The target, a MoaD/ThiS family protein from Solidesulfovibrio: MSRAVSVRLLAGLARQAASAPPDGRLDLADGETVASLAARCGVDPAAVGTVLVNGRAAGPEVRLAPGDDVVFVPPITGG

The starting binder, an antibody Fv with heavy and light chains: VH: QVQLVQSGAEVKKPGSSVKVSCKASGGSFSNSIFSWVRQAPGQGLEWMGGILPLFNILNYAQKFQGRVTITADESTSTAYMELSSLRSEDTAVYYCARLELEFEYAKKPTDDDTHIWGQGTTVTVSS VL: QSALTQPASVSASPGQSITISCTGTSSDVEKLRLVSWYQQHPGKAPKLLIFDVSYRPSGVSHRFSGSKSGNTASLTISGLQAEDEADYYCSSVGANKHLVFGTGTKVTVL

Predicted complex (target, then binder):
């Protein structure tokens, strides 16, 4: 049974994410949260503005489920 | 060609409001951050806030919280900034800037069309 | 009081190199994040020169380079030319996720 999630890293976050897979799919670790997924992708939490899970804002403690669509958005600053 | 065209100069009285428009052409409107930056005469740049229309995410500078409203109209590809309760210190050139976001993992650092500025809108607040 | 401090002015002769500093002096910006540099000629909108510390957009001369060490970012302009005479601003994203601009530097080409 697939335990993968889709991960998208917008703008400069992708440059920082040395561990992110090229196809944007990651196997979900047991008990995975937004925060632990960011760490596995090499995303600096200070560089993240908003995280969307299935189109809705989600905090770092939110647990992920198979098939979730996760988008890491940089701060809305224009810079 | 990606461009931002702002509305024309305004002269306003203290206590009134101003709404500046920023019409985008080219690129993906909803997948761009639109930010607003002002510059008082002889002064530096001051960030006011921004919007990402794709997810309707807003971010306002603390100094302007409660006085600024930033919106986007996808049907007209236009971003707006409205500043209320104007005072003489609000006299400035108001710029919009656009950063088009990439959804790929690869960096796109060299595309000039990814970060551009409008021509600026002069707002003068005087009695 | 600005949290990102730049020298008010820098001058040099054509062909020389200059460096403009940008120092984070508050807890919000002492960890410089997503540093950008902008060039502004009189009466014109700013233009992006450098983003994310050291990346150069397409169409920006290789004479412009950026770096960061500790709480200070630097813009270097090599081979200074007359058209480089302008105001230069840095920016950083603060811990509060807001954008902060530096105080600005006027570059004069002698």
């Amino acid at each position: 049974m697939s335990r993968a999630v889709s991960v998208r890293l917008l703008a400069g976050l992708a440059r920082q994410a040395a561990s992110a897979p090229p196809d944007g799919r990651l196997d979900l670790a047991d008990g995975e949260t937004v925060a632990s997924l960011a760490a596995r992708c090499g995303v600096d939490p200070a560089a993240v503005g908003t995280v969307l899970v299935n189109g809705r804002a989600a905090g770092p403690e939110v647990r992920l489920a198979p098939g979730d669509d996760v988008v890491f958005v940089p701060p809305i600053t224009g810079g | 060609q990606v461009q931002l065209v702002q509305s024309g100069a305004e002269v306003k009285k203290p206590g009134s409001s101003v709404k500046v428009s920023c019409k985008a052409s080219g690129g993906s409107f909803s997948n761009s951050i639109f930010s607003w930056v002002r510059q008082a005469p002889g002064q530096g740049l001051e960030w006011m806030g921004g919007i990402l229309p794709l997810f309707n995410i807003l971010n306002y500078a603390q100094k302007f919280q409660g006085r600024v409203t930033i919106t986007a109209d996808e049907s007209t590809s236009t971003a707006y900034m409205e500043l209320s309760s104007l005072r003489s210190e609000d006299t400035a050139v108001y710029y919009c800037a656009r950063l088009e976001l990439e959804f790929e993992y690869a960096k796109k650092p060299t595309d000039d069309d990814t970060h551009i500025w409008g021509q600026g809108t002069t707002v003068t607040v005087s009695s | 009081q600005s949290a990102l401090t730049q020298p008010a002015s820098v001058s040099a002769s054509p062909g020389q190199s200059i460096t403009i500093s940008c120092t984070g002096t508050s807890s919000d910006v002492e960890k410089l994040r997503l540093v950008s540099w902008y060039q502004q000629h009189p009466g014109k909108a700013p233009k992006l020169l450098i983003f994310d510390v050291s990346y150069r957009p397409s169409g920006v001369s290789h004479r412009f380079s950026g770096s960061k060490s500790g709480n200070t970012a630097s813009l270097t302009i090599s081979g200074l030319q007359a058209e480089d005479e302008a105001d230069y601003y840095c920016s950083s994203v603060g811990a509060n996720k807001h954008l902060v601009f530096g105080t600005g530097t006027k570059v004069t080409v002698l």

Where do they meet? Both chains surround the target's C-terminal tail, P75 to G79. Heavy CDR2 covers target T50, L52, V71 and V73, heavy CDR3 reaches target L10 and P22 to G24, and light F51, D52 and Y55 gather around target R15. Numbering runs sequentially along each chain. All structures here are modeled, and every effect on binding is predicted rather than measured.

What is the verdict on the first trial, heavy I57→L? Beneficial, by prediction, and this design becomes the parent, the one on which further mutations are made. In CDR2, leucine rests against target T50, V73 and I76, just as isoleucine does. Heavy L101 picks up target A11, while light S36 loses its hydrogen bond to target G79. Moving the side chain's branch point may improve the fit, though the contacts alone do not explain the gain.

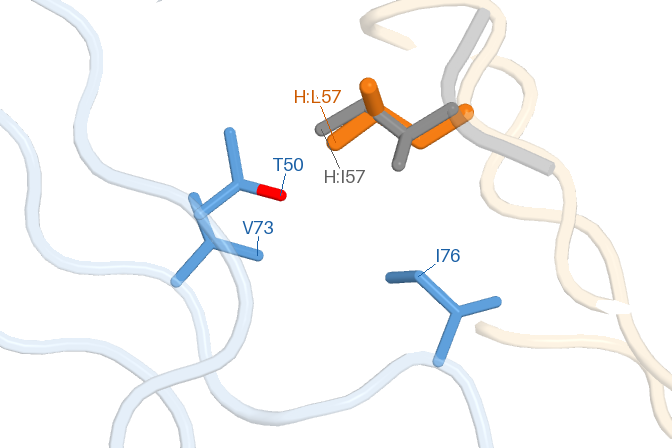
Heavy I57→L beside target T50, V73 and I76, with the old side chain gray, the new one orange and target residues blue. Dashes in these pictures mark polar contacts in a single prediction; the text counts only contacts that most of the models share.

Should I prioritize heavy E104→G and A106→G with light H98→Q? Yes, predicted binding rises, and all three are carried forward. In CDR3, heavy E104 has no lasting contact, whereas G104 makes a backbone-to-backbone hydrogen bond with target L9, and heavy E102 gains another with target A11. Heavy G106 newly brushes target L9, A14 and A17, and light 98 grazes target T77 either way. Heavy D113 loses a salt bridge to target R15, and light L99 leaves target G79. Glycine's flexibility plausibly lets the two backbones pair, but no mutation can be credited alone.

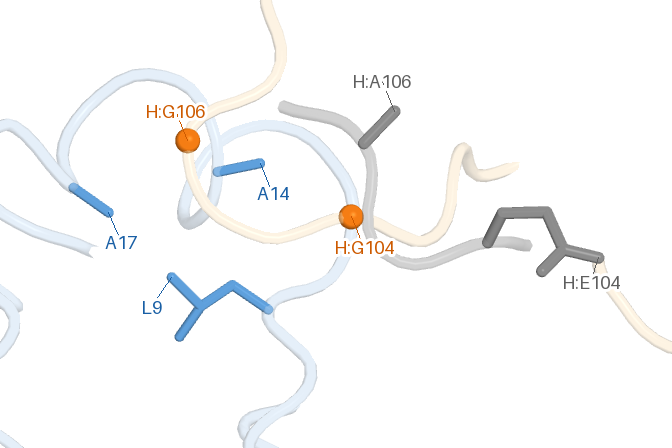
Heavy E104→G and A106→G near target L9, A14 and A17, with the old binder laid onto the new pose.

With heavy T110→D, is binding tightened or loosened? Seemingly neither, in the model, so the parent stays. Neither residue holds the target from this CDR3 position, leaving the added charge without a partner there. Heavy F103 gains contact with target R8, to no evident benefit.

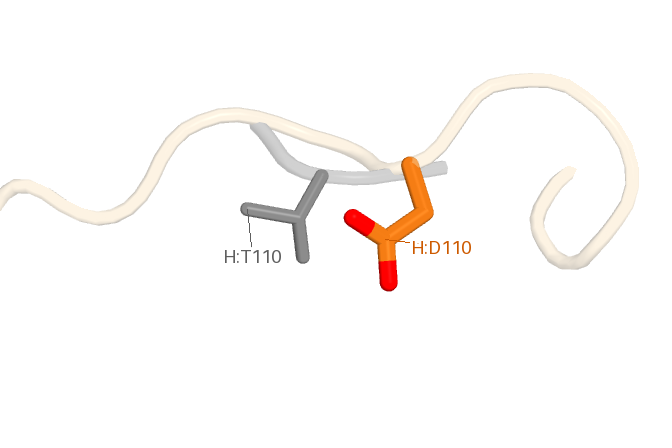
Heavy T110→D, with no target residue near enough to draw.

What is your best estimate for heavy I51→V, F103→L and P109→L? They preserve predicted binding and are not kept. Heavy 51, in CDR2, skims target I76 before and after. In CDR3, the packing of F103 against target L10 and of P109 against target R15 dwindles to glancing contact, which suggests that neither is essential.

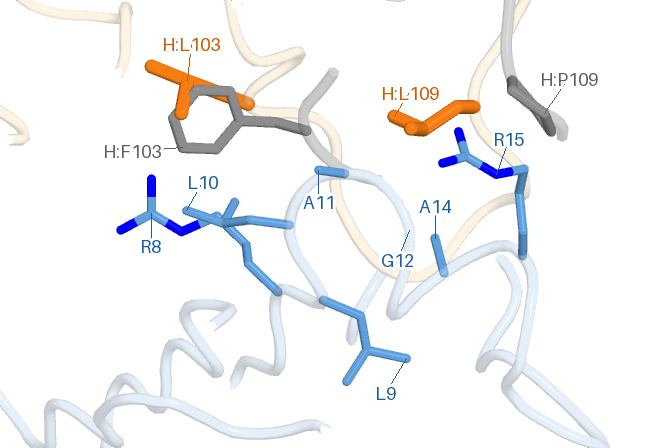
Heavy F103→L and P109→L near target R8, L10 and R15.

Does heavy Y105→F weaken or strengthen the grip? Neither, as computed, and the parent stands. The CDR3 tyrosine lies against target V7, L9, A20 and G24, while phenylalanine, lacking the hydroxyl, settles against target R8. The ring seems to have more than one acceptable resting place.

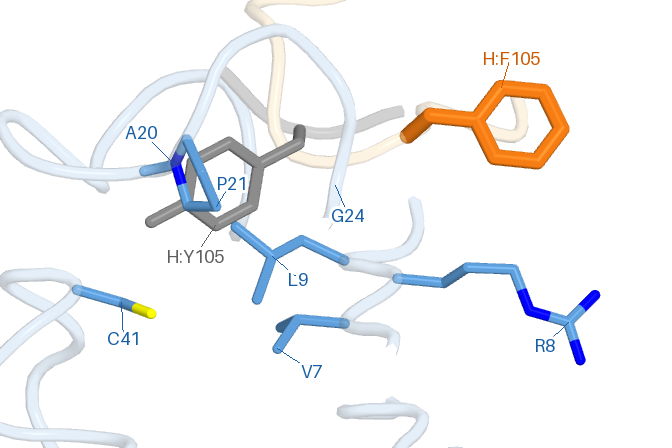
Heavy Y105→F among target V7, R8, L9, A20 and G24.

Would heavy P109→D disrupt binding? No, modeled binding looks undisturbed, and the parent is unchanged. Proline leans on target R15, but aspartate makes no steady contact, so a nearby opposite charge does not guarantee a salt bridge. Elsewhere, light R33 gains packing against target A46.

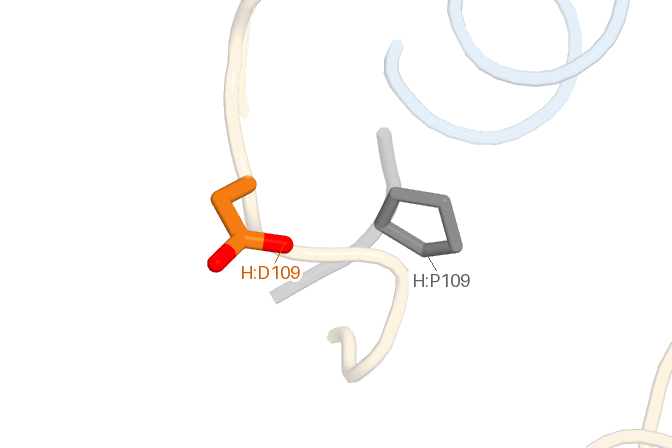
Heavy P109→D, with the old binder laid onto the new pose and no target residue close enough to draw.

What is the verdict on light R33→N? Neutral, by prediction, and it is not adopted. The CDR1 arginine only grazes target A46, whereas asparagine hydrogen-bonds to that residue's backbone. Light L34 also meets target P75, and light S36 regains its bond to target G79. These added contacts bring no clear advantage, perhaps because polar groups give up bonds to water as they bind.

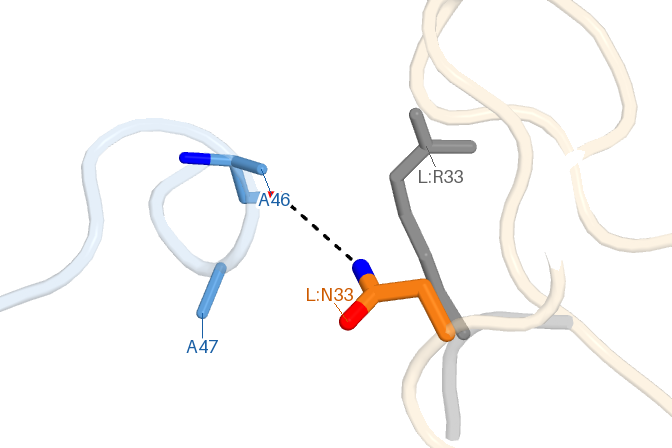
Light R33→N beside target A46 and A47.

Should I prioritize heavy F103→Y? There is no particular reason to, as predicted binding is unchanged and the parent stays. Phenylalanine rests on target L10, while the more polar tyrosine finds no lasting partner. Once more, that contact appears dispensable.

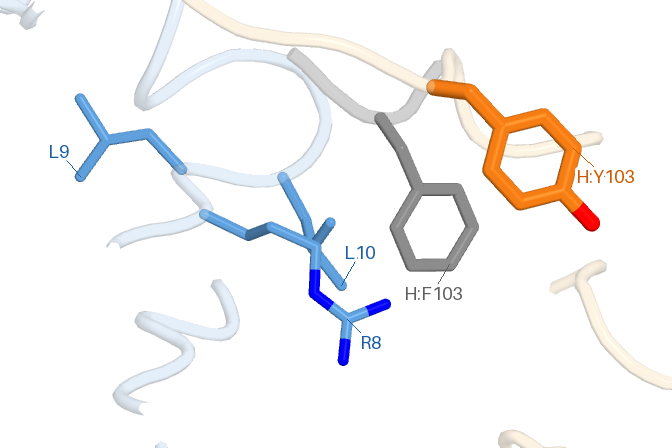
Heavy F103→Y beside target R8, L9 and L10.

With heavy G104→L and G106→V plus light L99→M, is binding tightened or loosened? Loosened, by the look of the model, so they are dropped. Heavy L104 loses glycine's backbone hydrogen bond and merely brushes target L9, while V106 gives up the faint contacts with target L9, A14 and A17. Light M99, in CDR3, keeps target T77 and adds G79. Bulkier side chains may stop the heavy loop from lying along the target's backbone, though this trial does not separate the three.

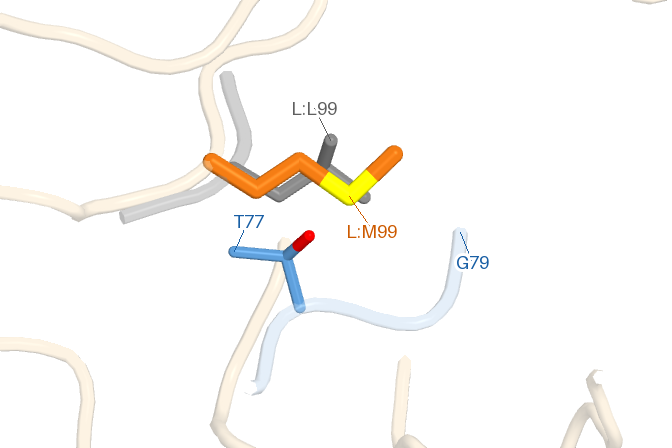
Light L99→M beside target T77 and G79.

What is your best estimate for heavy F103→E and H115→Q with light F51→Q? They preserve binding, as computed, and none is kept. Heavy E103 exchanges packing on target L10 for a salt bridge with target R8. Heavy Q115, also in CDR3, retains histidine's hydrogen bond to the target G78 backbone, while light Q51, in the framework, mostly loses the ring's contact with target R15. Light CDR1 gains packing on target A46, A47 and P75, but heavy L57 leaves target T50 and light V93 leaves target T77. The gains and losses may cancel.

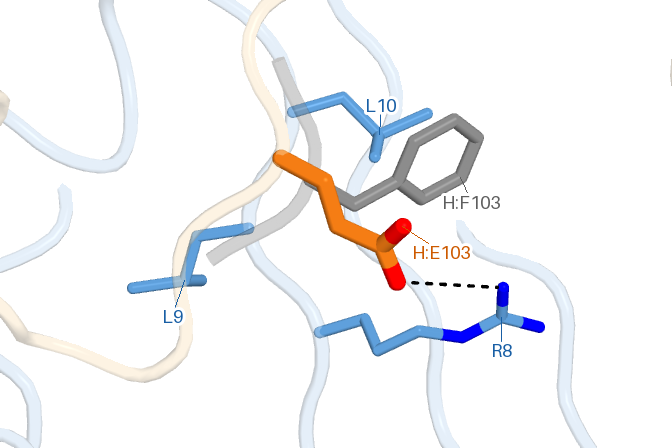
Heavy F103→E beside target R8, L9 and L10.

Do heavy Y105→F and light F51→W and L99→Y weaken or strengthen the grip? They greatly weaken the predicted grip and are discarded. Heavy F105 keeps tyrosine's partners and adds target P21, L26 and C41. Light 51 shifts from target R15 to G12, and light Y99 reaches target G78 as well as T77. Around the tail, heavy W47 loses its hydrogen bond and packing with target T77, and heavy I33 leaves target G78, although heavy S35 and H115 make new bonds. Since Y105→F is neutral alone, suspicion falls on the larger light-chain rings, with Y99 possibly crowding the tail.

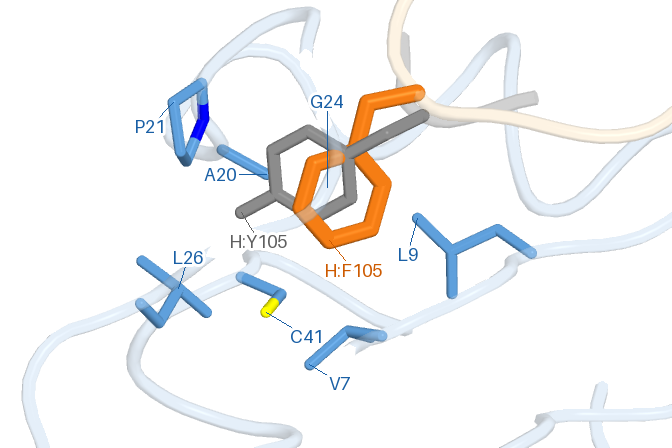
Heavy Y105→F among target V7, L9, A20, P21, G24, L26 and C41.

Would heavy F34→Y, F103→M and T110→D disrupt binding? No, they enhance predicted binding, and this design becomes the parent. Heavy 34, in CDR1, has no steady hold on the target in either form. Flexible, nonpolar M103 takes over phenylalanine's contact with target L10, and D110 now just reaches the oppositely charged target R15. T110→D is neutral alone, so the gain presumably involves the other mutations or the combination; the contacts leave it unexplained.

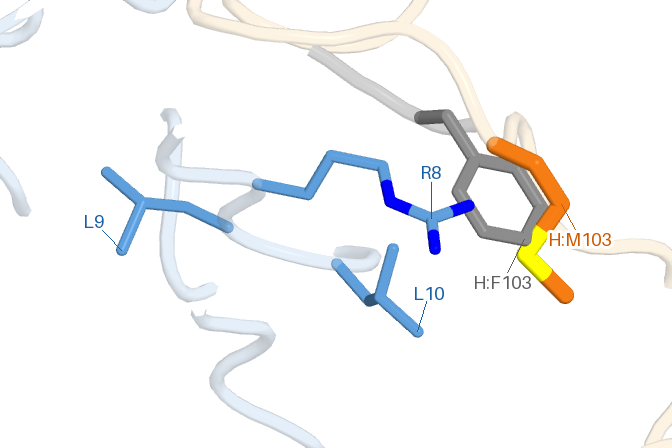
Heavy F103→M beside target R8, L9 and L10.

What is the verdict on heavy F55→H, N59→S and K108→D? Strongly detrimental, by prediction, so the parent stays. In CDR2, the more polar H55 keeps target L52 but loses V73. The shorter S59 still touches target I76 but lacks asparagine's hydrogen bond to its backbone. In CDR3, D108 replaces lysine's glancing contacts at target A14 and R15 with a salt bridge to R15. Heavy L101 gains target L10, and light V93 leaves target T77. The CDR2 losses probably outweigh the new charge pair.

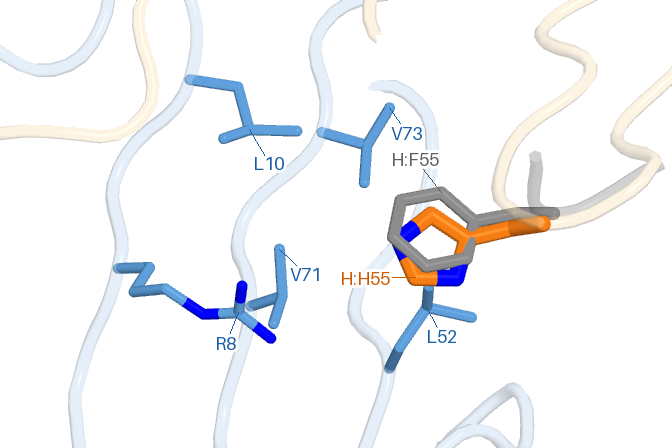
Heavy F55→H near target L52, V71 and V73.

Should I prioritize heavy K107→Y and D113→E with light R33→Y? Not especially, as modeled binding is about the same, and they are set aside. In heavy CDR3, Y107 rests on target A20 where lysine only skims target A14, and the longer E113 makes a salt bridge to target R15 that the parent's aspartate lacks. Light 33 lies against target A46 either way, and light V93 leaves target T77. Again, an added salt bridge comes without a net gain.

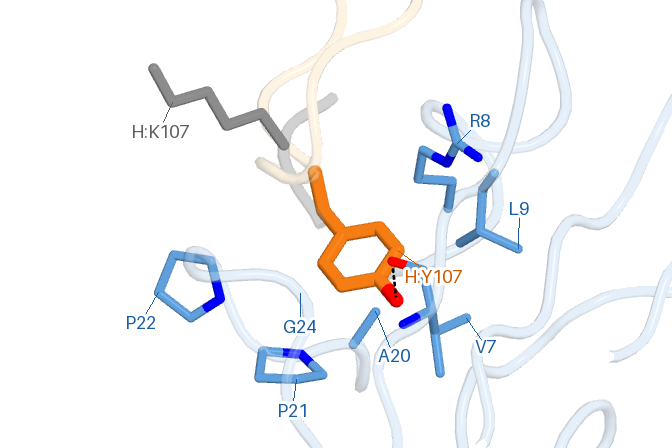
Heavy K107→Y near target A20, P21 and P22.

With heavy N59→I, is binding tightened or loosened? Greatly loosened, in the model, and the mutation is rejected. Isoleucine still touches target I76, but its hydrocarbon side chain cannot hydrogen-bond to the backbone there. Nearby packing goes too: heavy I33 loses target G78, heavy F55 loses target V73, and heavy L57 loses target I76. This lone mutation suggests that asparagine's bond helps seat the tail for its neighbors, which also fits the trial containing serine.

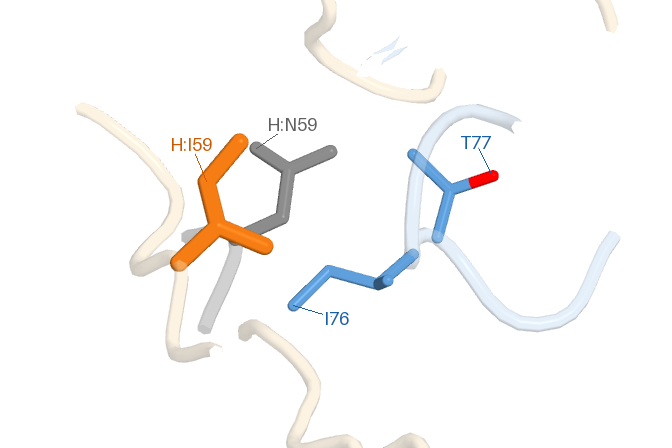
Heavy N59→I beside target I76 and T77.

What is your best estimate for heavy Y105→L with light D52→N and V93→I? They weaken predicted binding and are not kept. The parent's heavy Y105 spans target S6, V7, R8 and G24, of which leucine retains only G24. In light CDR2, uncharged N52 loses both the packing and the salt bridge with target R15. Light I93, in CDR3, meets target P75 and T77 as valine does. The missing ring, the missing charge or both are the likeliest causes.

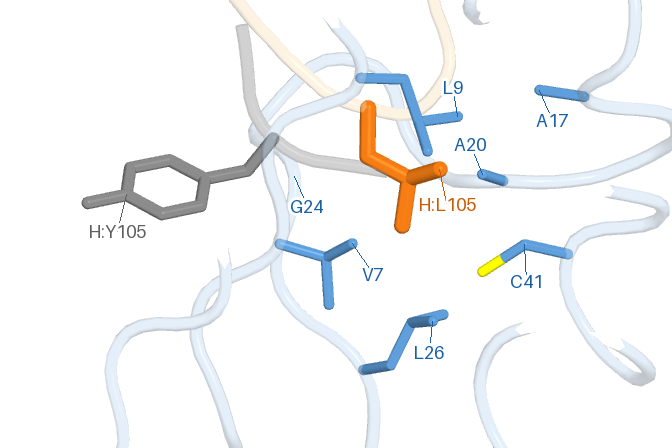
Heavy Y105→L near target V7, L9, A20 and G24, with the old binder laid onto the new pose.

Do heavy L99→Q, G106→A and P109→D weaken or strengthen the grip? Neither, as the computed grip is essentially unchanged, and the parent stands. All three lie in CDR3. Q99 keeps leucine's contact with target G78, while D109 loses proline's faint touch on target R15. Glycine at 106 skims target P21, P22 and G24, and alanine skims target L9, A14, A20, P21 and P22, so a methyl group seems to fit. Heavy Y105 also gains target D23.

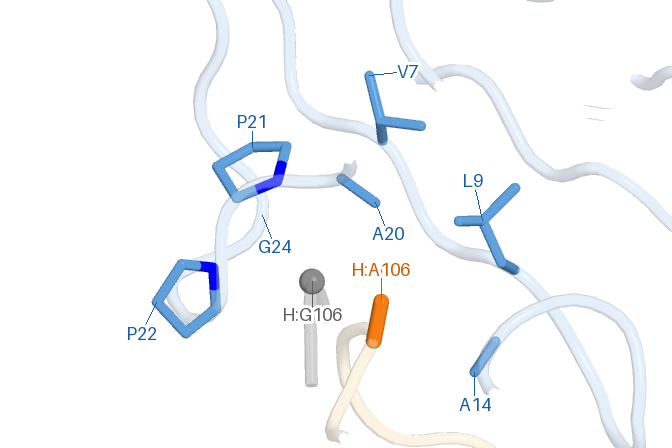
Heavy G106→A near target L9, A14, A20, P21 and P22.

Which design comes out best? It is the one from the twelfth trial, carrying heavy F34→Y, I57→L, F103→M, E104→G, A106→G and T110→D with light H98→Q. It is predicted to bind far better than the starting design, with moderate confidence in the modeled interface.

Its sequence: VH: QVQLVQSGAEVKKPGSSVKVSCKASGGSFSNSIYSWVRQAPGQGLEWMGGILPLFNLLNYAQKFQGRVTITADESTSTAYMELSSLRSEDTAVYYCARLELEMGYGKKPDDDDTHIWGQGTTVTVSS VL: QSALTQPASVSASPGQSITISCTGTSSDVEKLRLVSWYQQHPGKAPKLLIFDVSYRPSGVSHRFSGSKSGNTASLTISGLQAEDEADYYCSSVGANKQLVFGTGTKVTVL

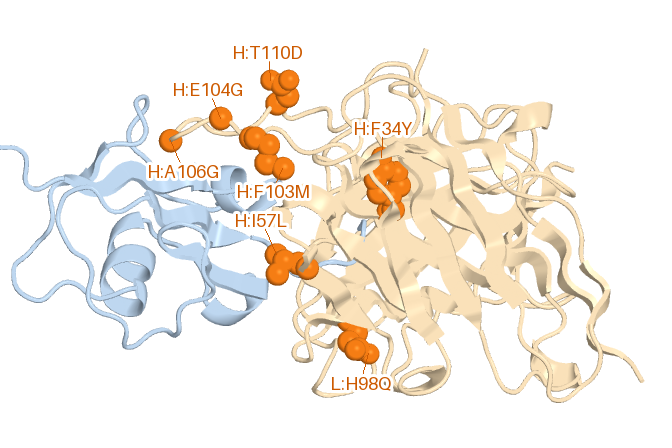
The whole final complex, with the target pale blue, the binder pale orange and the side chains that differ from the start as orange spheres.

What does this target want from a binder? Above all, the predictions favor a snug hold on its tail, with hydrogen bonds to the backbone. The clearest case is asparagine at heavy 59, bonding to target I76. Heavy W47 bonds to target T77, and heavy 115, as histidine or glutamine, to target G78. Nonpolar side chains surround these bonds: heavy I33, L52, F55 and L57, where leucine beats isoleucine, and light V93 and L99. Light K97 adds bonds to the backbone of target P45 and V48.

Away from the tail, the predictions favor glycine at heavy 104, a small residue at 106 and an aromatic ring at 105, while 103 tolerates variety and is methionine in the best design. At target R15 they favor acidic light D52 flanked by the rings of F51 and Y55. Most of these preferences are inferred from grouped mutations.

The models argue against replacing heavy N59 and, less certainly, against bulk at heavy 104 and 106, larger rings at light 51 and 99, histidine at heavy 55, or losing the charge at light 52. No design that adds a salt bridge to target R8 or R15 improves on its parent, so the predictions favor protecting the hold on the tail over adding charge pairs.